Designing a minibinder against a DUF86 domain-containing protein

The starting design is a helical minibinder that rests its second helix against a DUF86 domain-containing protein from the PVC group. Every structure and outcome here is a computational prediction, not a measurement.

Starting design: QVEAILRRLRNRAGAQDFELLIQMAVQHLKRRGGSDAALDDAVAMSFDDIQGGLTPEEKRALEEEVRRRYEERRREEAQ

Target: MKYNGVIQRKFTLLDKHLLELQKHLKDINFSTFKNDWALRCMAERSLQVMVEIVIDIAERIIAIEDAGPTATSAEALEKLEKLGVIKSALSYGNMIKFRNFIVHQYEEIDPEIVFNIAKNQLDKFRMFRDEIDKIE

The two are predicted to dock like this:
């Protein structure tokens, strides 16, 4: 693997969050999730950390490859695509939308959004890790 | 006709991605107080990268669905 050291430690943390989300939300329906403050807080925090890990890794790879500065997280993913590190930046567009959503938040995120990502979108994080790990 | 347009958009975006984009548009609208101008912006922000872009008909169909869900959610929260 070309990218190791700090990047692999960050992937270890990402994997821990993926496992904990899957474990704690197994067999949980939305009604239960919506009404459980602790589950909502855990999921919101874990997803926030996971998205920031992805963006931090993208920016670190851009620095390693000396691919210039980026103005936005979306541009960072586009540069990874141009470098051939990921196949398509569009695969991760919902992560960027979610991150921007969190950053500009002055109200809580609707639990429905958090639940949908935690239940149905976690494979995008696994796909990002897998694409990066394939680079030699 | 609206249902058919939404079904085609859902197929283009992927079913799970489409649901998420709708949910995000609903919250964008909610944060802006539910005005028609906010609805237009919410749909545009959420679907800005959909492959092939949005036709005016597709945008109107999305706005109708986002508005419908927004009103449904407001009624639920008022209970």
């Amino acid at each position: 693997m070309k990218y190791n050291g700090v990047i692999q430690r960050k992937f270890t943390l990402l994997d821990k969050h993926l496992l904990e989300l899957q474990k704690h939300l197994k067999d949980i329906n939305f009604s239960t999730f919506k009404n459980d403050w602790a589950l909502r807080c855990m999921a919101e925090r874990s997803l926030q950390v996971m998205v920031e890990i992805v963006i931090d890794i993208a920016e670190r790879i851009i620095a390693i490859e000396d691919a210039g500065p980026t103005a936005t997280s979306a541009e960072a993913l586009e540069k990874l695509e141009k470098l051939g590190v990921i196949k398509s930046a569009l695969s991760y567009g919902n992560m960027i939308k979610f991150r921007n959503f969190i950053v500009h938040q002055y109200e809580e995120i609707d639990p429905e959004i958090v639940f949908n990502i935690a239940k149905n979108q976690l494979d995008k994080f696994r796909m990002f890790r897998d694409e990066i790990d394939k680079i030699e | 006709q609206v249902e058919a347009i939404l079904r085609r958009l859902r197929n283009r975006a992927g079913a799970q991605d489409f649901e998420l984009l709708i949910q995000m548009a609903v919250q964008h609208l909610k944060r802006r107080g539910g005005s028609d101008a906010a609805l237009d912006d919410a749909v545009a922000m959420s679907f800005d990268d959909i492959q092939g872009g949005l036709t005016p008909e597709e945008k109107r169909a999305l706005e109708e669905e986002v508005r419908r869900r927004y009103e449904e959610r407001r009624r639920e929260e008022a209970q």

The binder has 79 residues, so any residue numbered 90 or above is the target's; all others named here are the binder's. Leu20 and Met24 sit on a largely nonpolar target patch that includes Phe98, Ile113 and Ile117. On one side, Asp17 meets Asn94, Gln121 and Lys124; on the other, Gln27, His28 and Arg31 gather around Phe101. From a binder loop, Asp48 and Asp49 form salt bridges with Lys97.

1. What happens if we swap Asp17 to Thr and Leu20 to Ile? The variant ranks far lower than the start. No reliable bound arrangement emerges, so contacts cannot explain why. Threonine lacks the charge that paired with Lys124, and isoleucine branches closer to the backbone than leucine; either could matter.

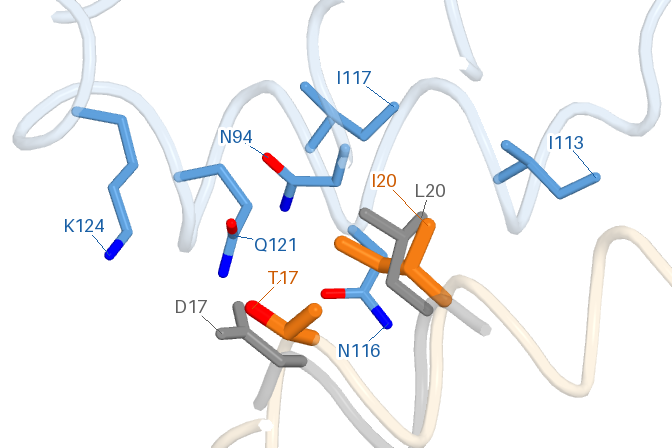
Asp17 to Thr and Leu20 to Ile near Asn94, Ile117 and Lys124, with old side chains gray, new ones orange and target residues blue. Only one of the repeated predictions is pictured each time, with dashes for its possible hydrogen bonds; only those that persist from model to model count as bonds in the text.

2. How about Gln23 to Ser with Asp49 to Gln? This is predicted to weaken binding. Ser23 hydrogen-bonds to Glu112 instead of Asn116, and neutral Gln49 only grazes Lys97. The salt bridges from Asp17 to Lys124 and Lys30 to Asp110 also vanish, so lost charge pairing is a plausible cause.

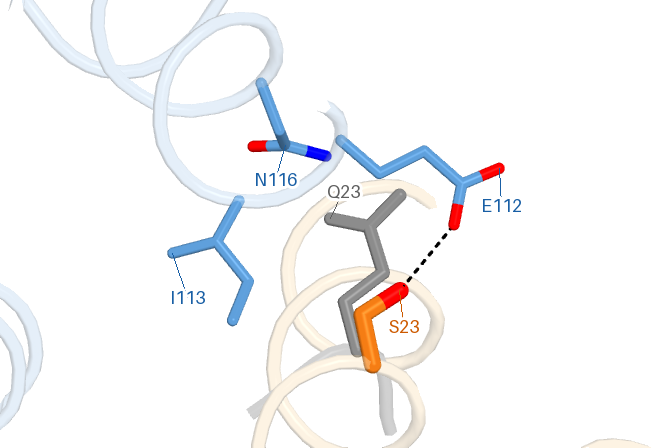
Gln23 to Ser beside target Glu112, Ile113 and Asn116.

3. What do Gln16 to Asp and Met24 to Phe do? The variant ranks higher and becomes the running best, carrying both swaps forward. Phe24 keeps methionine's contacts with Lys97, Phe98 and Ile113 and adds Asn94 and Phe101. Asp16 merely brushes Asn120, where glutamine rested. The broad ring probably fills this aromatic patch better, though neither swap is tested alone.

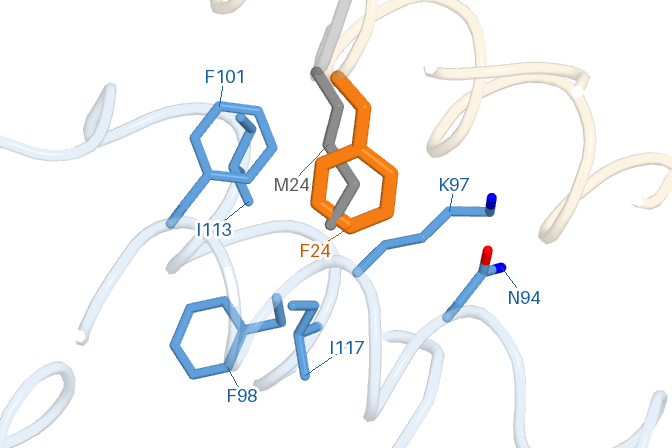
Met24 to Phe among target Asn94, Phe98, Phe101 and Ile113.

4. Where do Asp17 to Ala and Leu21 to Tyr take us? They are expected to reduce affinity sharply. Tyr21 lies against Lys97 as leucine did, but Ala17 trades hydrogen bonds to Asn94 and Gln121 and the Lys124 salt bridge for a contact with Gly93. Losing that polar network seems the likelier cost.

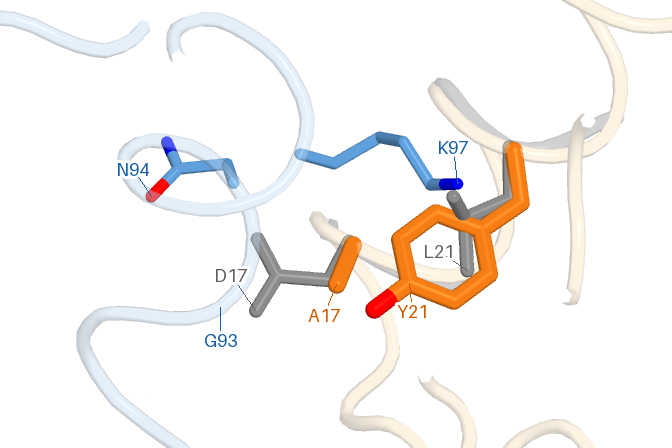
Asp17 to Ala and Leu21 to Tyr near target Gly93, Asn94 and Lys97, with the old binder overlaid on the new pose.

5. What if we swap Ser46 to Tyr and Arg73 to Tyr? The design ranks lower. Tyr46 retains the backbone hydrogen bond to Lys97 and reaches Phe101, while Tyr73 gives up arginine's salt bridge with Glu112. His28 also leaves Phe101 and Asp48 loses its pairing with Lys97, so the ring at 46 may displace useful contacts.

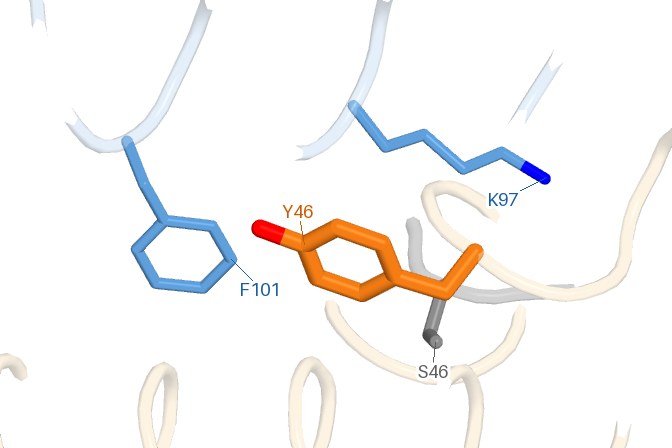
Ser46 to Tyr beside target Lys97 and Phe101.

6. How do Leu20 to Arg and Ser46 to Thr fare? They are predicted to weaken binding greatly. The binder cannot be placed with confidence, leaving only inference: a long, charged side chain probably fits poorly where leucine nestled against Ile117.

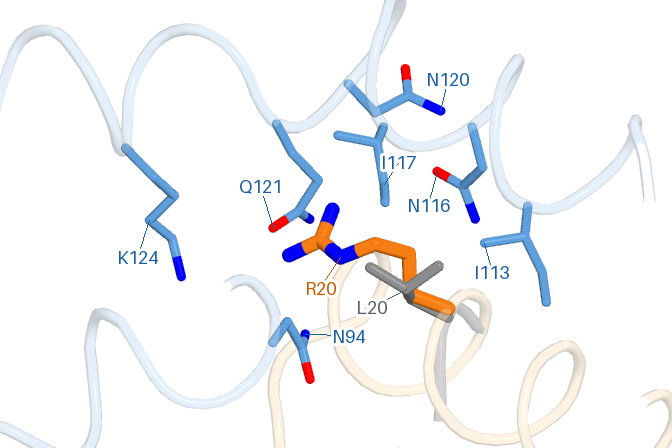
Leu20 to Arg, overlaid on the earlier pose, near target Ile113, Ile117 and Gln121.

7. What would you expect from Leu20 to Ile with Gln27 to Arg? This variant ranks far lower. It yields no dependable complex to inspect. Arginine may disrupt glutamine's hydrogen bonds to the backbone of Glu108 and Asp110, but isoleucine, shared with the first variant, is also suspect.

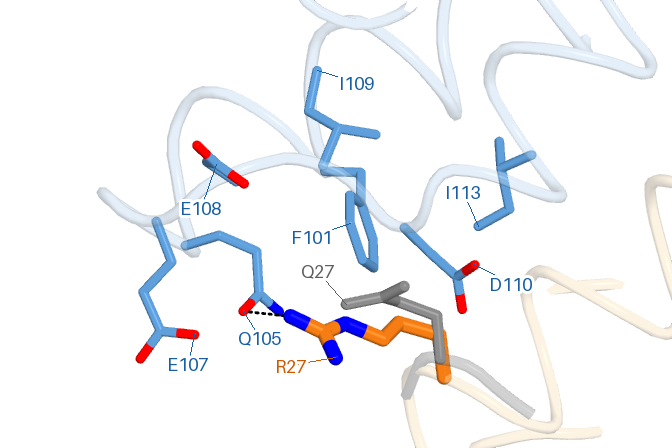
Gln27 to Arg near target Phe101, Glu108 and Asp110.

8. And Leu20 to Met with Gln23 to Tyr? The pair is expected to reduce affinity substantially. Met20 keeps all of leucine's partners and adds Ile113, while Tyr23 loses Ile113 and the hydrogen bond to Asn116. These modest changes do not readily explain so large a drop.

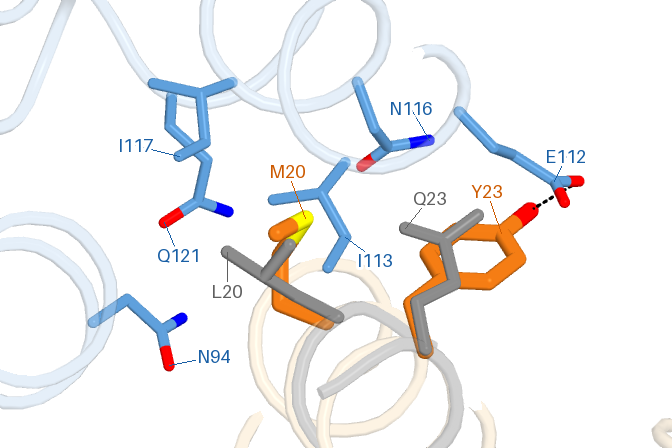
Leu20 to Met and Gln23 to Tyr around target Glu112, Ile113 and Asn116.

9. What follows from Leu21 to Ser and Gln23 to Thr? Binding is predicted to weaken. Ser21 leaves Lys97 to hydrogen-bond with Asn94, and Thr23 stays against Glu112 and Ile113 but loses Asn116. Gln27 also loses its bond to the Asp110 backbone, suggesting that the shorter side chains seat the helix less well.

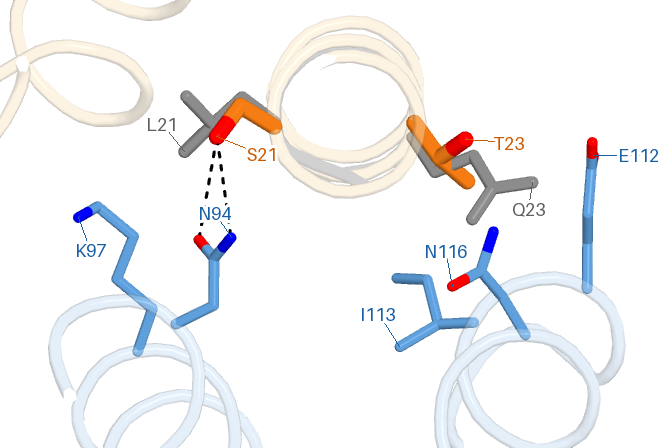
Leu21 to Ser and Gln23 to Thr with target Asn94, Lys97 and Asn116.

10. How does the design respond to Asp17 to Ser and Arg31 to Leu? It ranks lower. Ser17 only skims Asn94 and Gln121 and has no charge to offer Lys124. Leu31 still touches Phe101 and Glu107 but cannot form arginine's salt bridge with the latter. Either lost charge could be responsible.

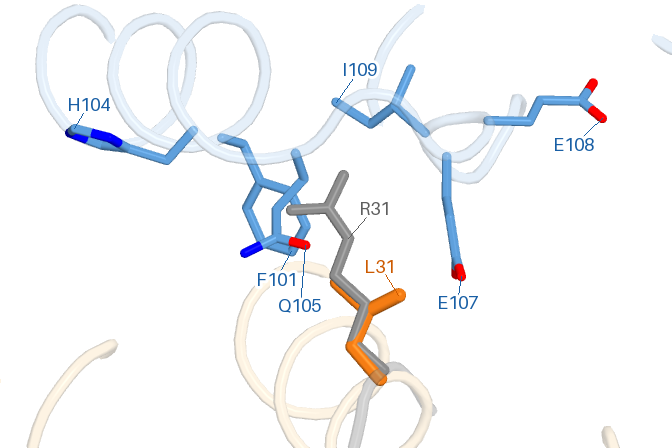
Arg31 to Leu near target Phe101, Gln105 and Glu107.

11. What about Phe24 to Glu with Gln27 to Trp? These swaps are expected to reduce affinity greatly. No trustworthy placement is found. Presumably glutamate is costly to bury in the nonpolar patch, and bulky tryptophan cannot reproduce glutamine's bonds to the target backbone.

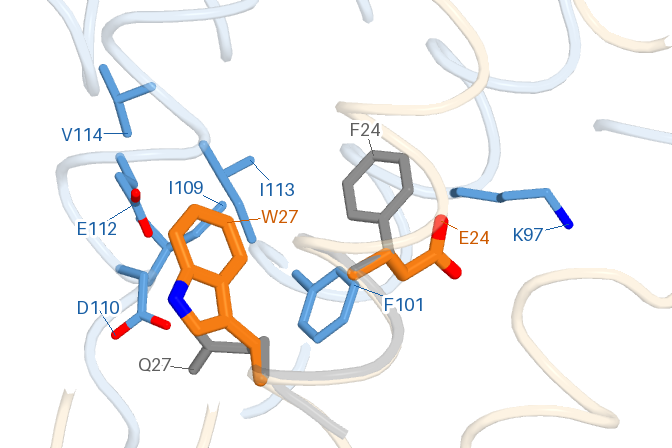
Phe24 to Glu and Gln27 to Trp, overlaid on the earlier pose, near target Phe101, Ile109 and Ile113.

12. Where does Asp17 to Ser land when paired with Asp49 to Tyr? It ranks far lower than the running best. Ser17 keeps only a hydrogen bond to Asn94, and Tyr49 lies across Leu90, Gly93 and Lys97. The added packing apparently cannot replace the aspartates' salt bridges to Lys124 and Lys97.

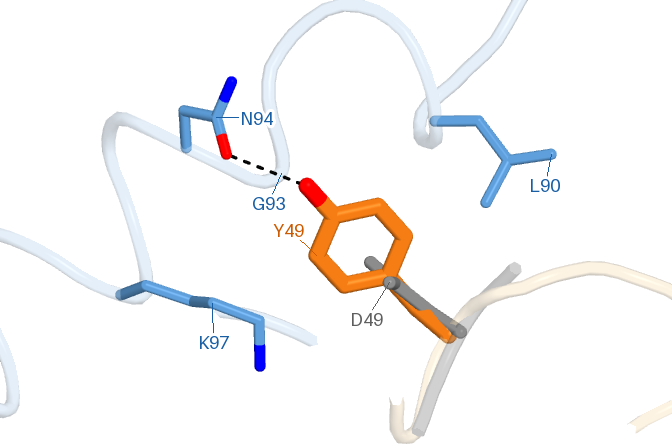
Asp49 to Tyr beside target Leu90, Gly93 and Lys97.

13. What comes of Phe24 to Leu and Arg73 to Lys? Together they are predicted to weaken binding. Leu24 holds Phe101 and Ile113 but loses Asn94, Lys97 and Phe98. Lys73 keeps the Glu112 salt bridge and adds one to Asp110, so the smaller side chain at 24 is the likelier cause.

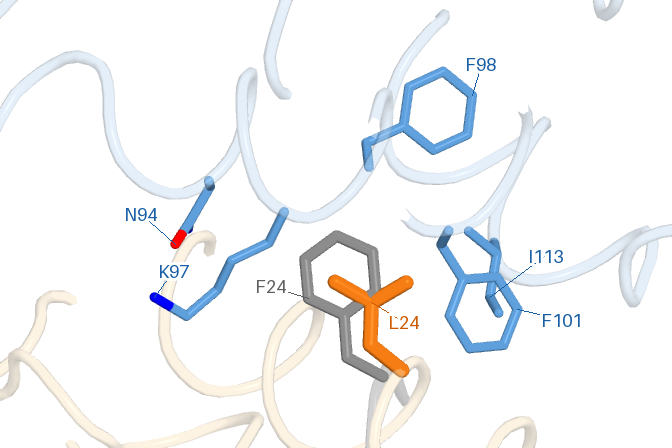
Phe24 to Leu among target Lys97, Phe98 and Phe101.

14. How would you place Leu20 to Val with His28 to Arg? The variant ranks much lower. Arg28 touches Phe101 as histidine did, but the shorter Val20 no longer reaches Gln121. Gln23 loses packing against Asn116, as does Phe24 against Asn94, hinting that leucine helps seat its neighbors.

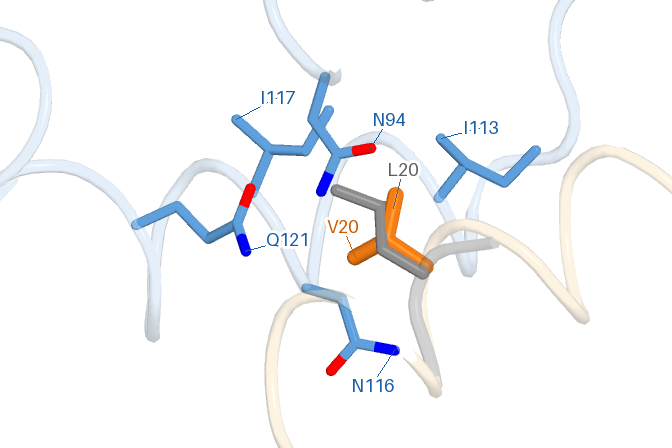
Leu20 to Val near target Asn94, Ile117 and Gln121.

15. What happens with Gln23 to Leu and Arg73 to Lys? They are expected to enhance affinity, and both enter the running best. Leu23 gives up the Asn116 hydrogen bond but still rests on Glu112, Ile113 and Asn116. Lys73 pairs with Asp110 as well as Glu112, and Arg69 gains a salt bridge to Glu112. Nonpolar packing and fuller charge pairing may both contribute.

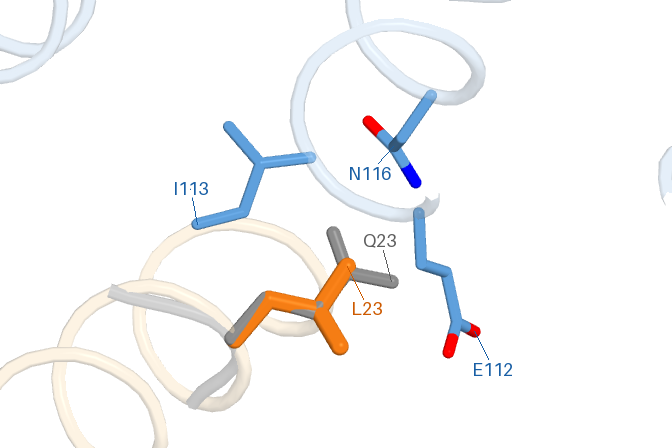
Gln23 to Leu beside target Glu112, Ile113 and Asn116.

16. What do Leu21 to Ala and Asp40 to Gln bring? The variant ranks about the same, and the running best stands. Ala21 loses Lys97 and just brushes Asn94, while position 40 makes no lasting target contact in either form. Leucine's contact with Lys97 therefore appears dispensable.

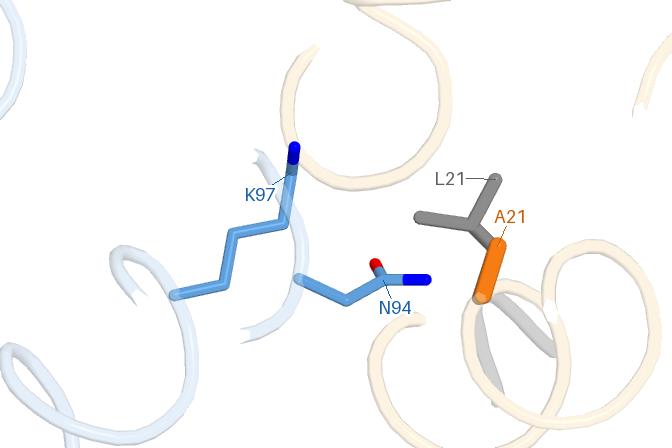
Leu21 to Ala near target Asn94 and Lys97.

The overall best is variant 15, which carries Gln16 to Asp, Gln23 to Leu, Met24 to Phe and Arg73 to Lys. It ranks far higher than the start, and its interface is predicted with confidence.

Final design: QVEAILRRLRNRAGADDFELLILFAVQHLKRRGGSDAALDDAVAMSFDDIQGGLTPEEKRALEEEVRRRYEEKRREEAQ

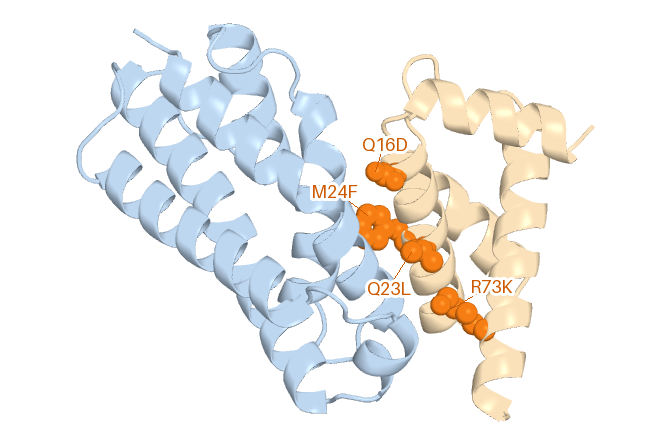
The final complex, with the target pale blue, the binder pale orange and side chains changed from the start as orange spheres.

So what does this target want? The predictions favor a helix with a nonpolar center: leucine at 20 against Ile117, leucine at 23 beside Ile113, and phenylalanine at 24 spanning Phe98 and Phe101. Around it, they favor glutamine at 27 to bond with the target's loop backbone, aspartate at 17 for Lys124, aspartates at 48 and 49 for Lys97, and positive side chains at 31, 69 and 73 for the acidic stretch of Glu107, Asp110 and Glu112. Position 21 seems more forgiving.

Because the swaps come in pairs, these individual preferences remain inferences. Still, the predictions argue against replacing Leu20, even with a similar side chain, against shrinking or charging position 24, against enlarging position 27, and against trading salt bridges for extra bulk.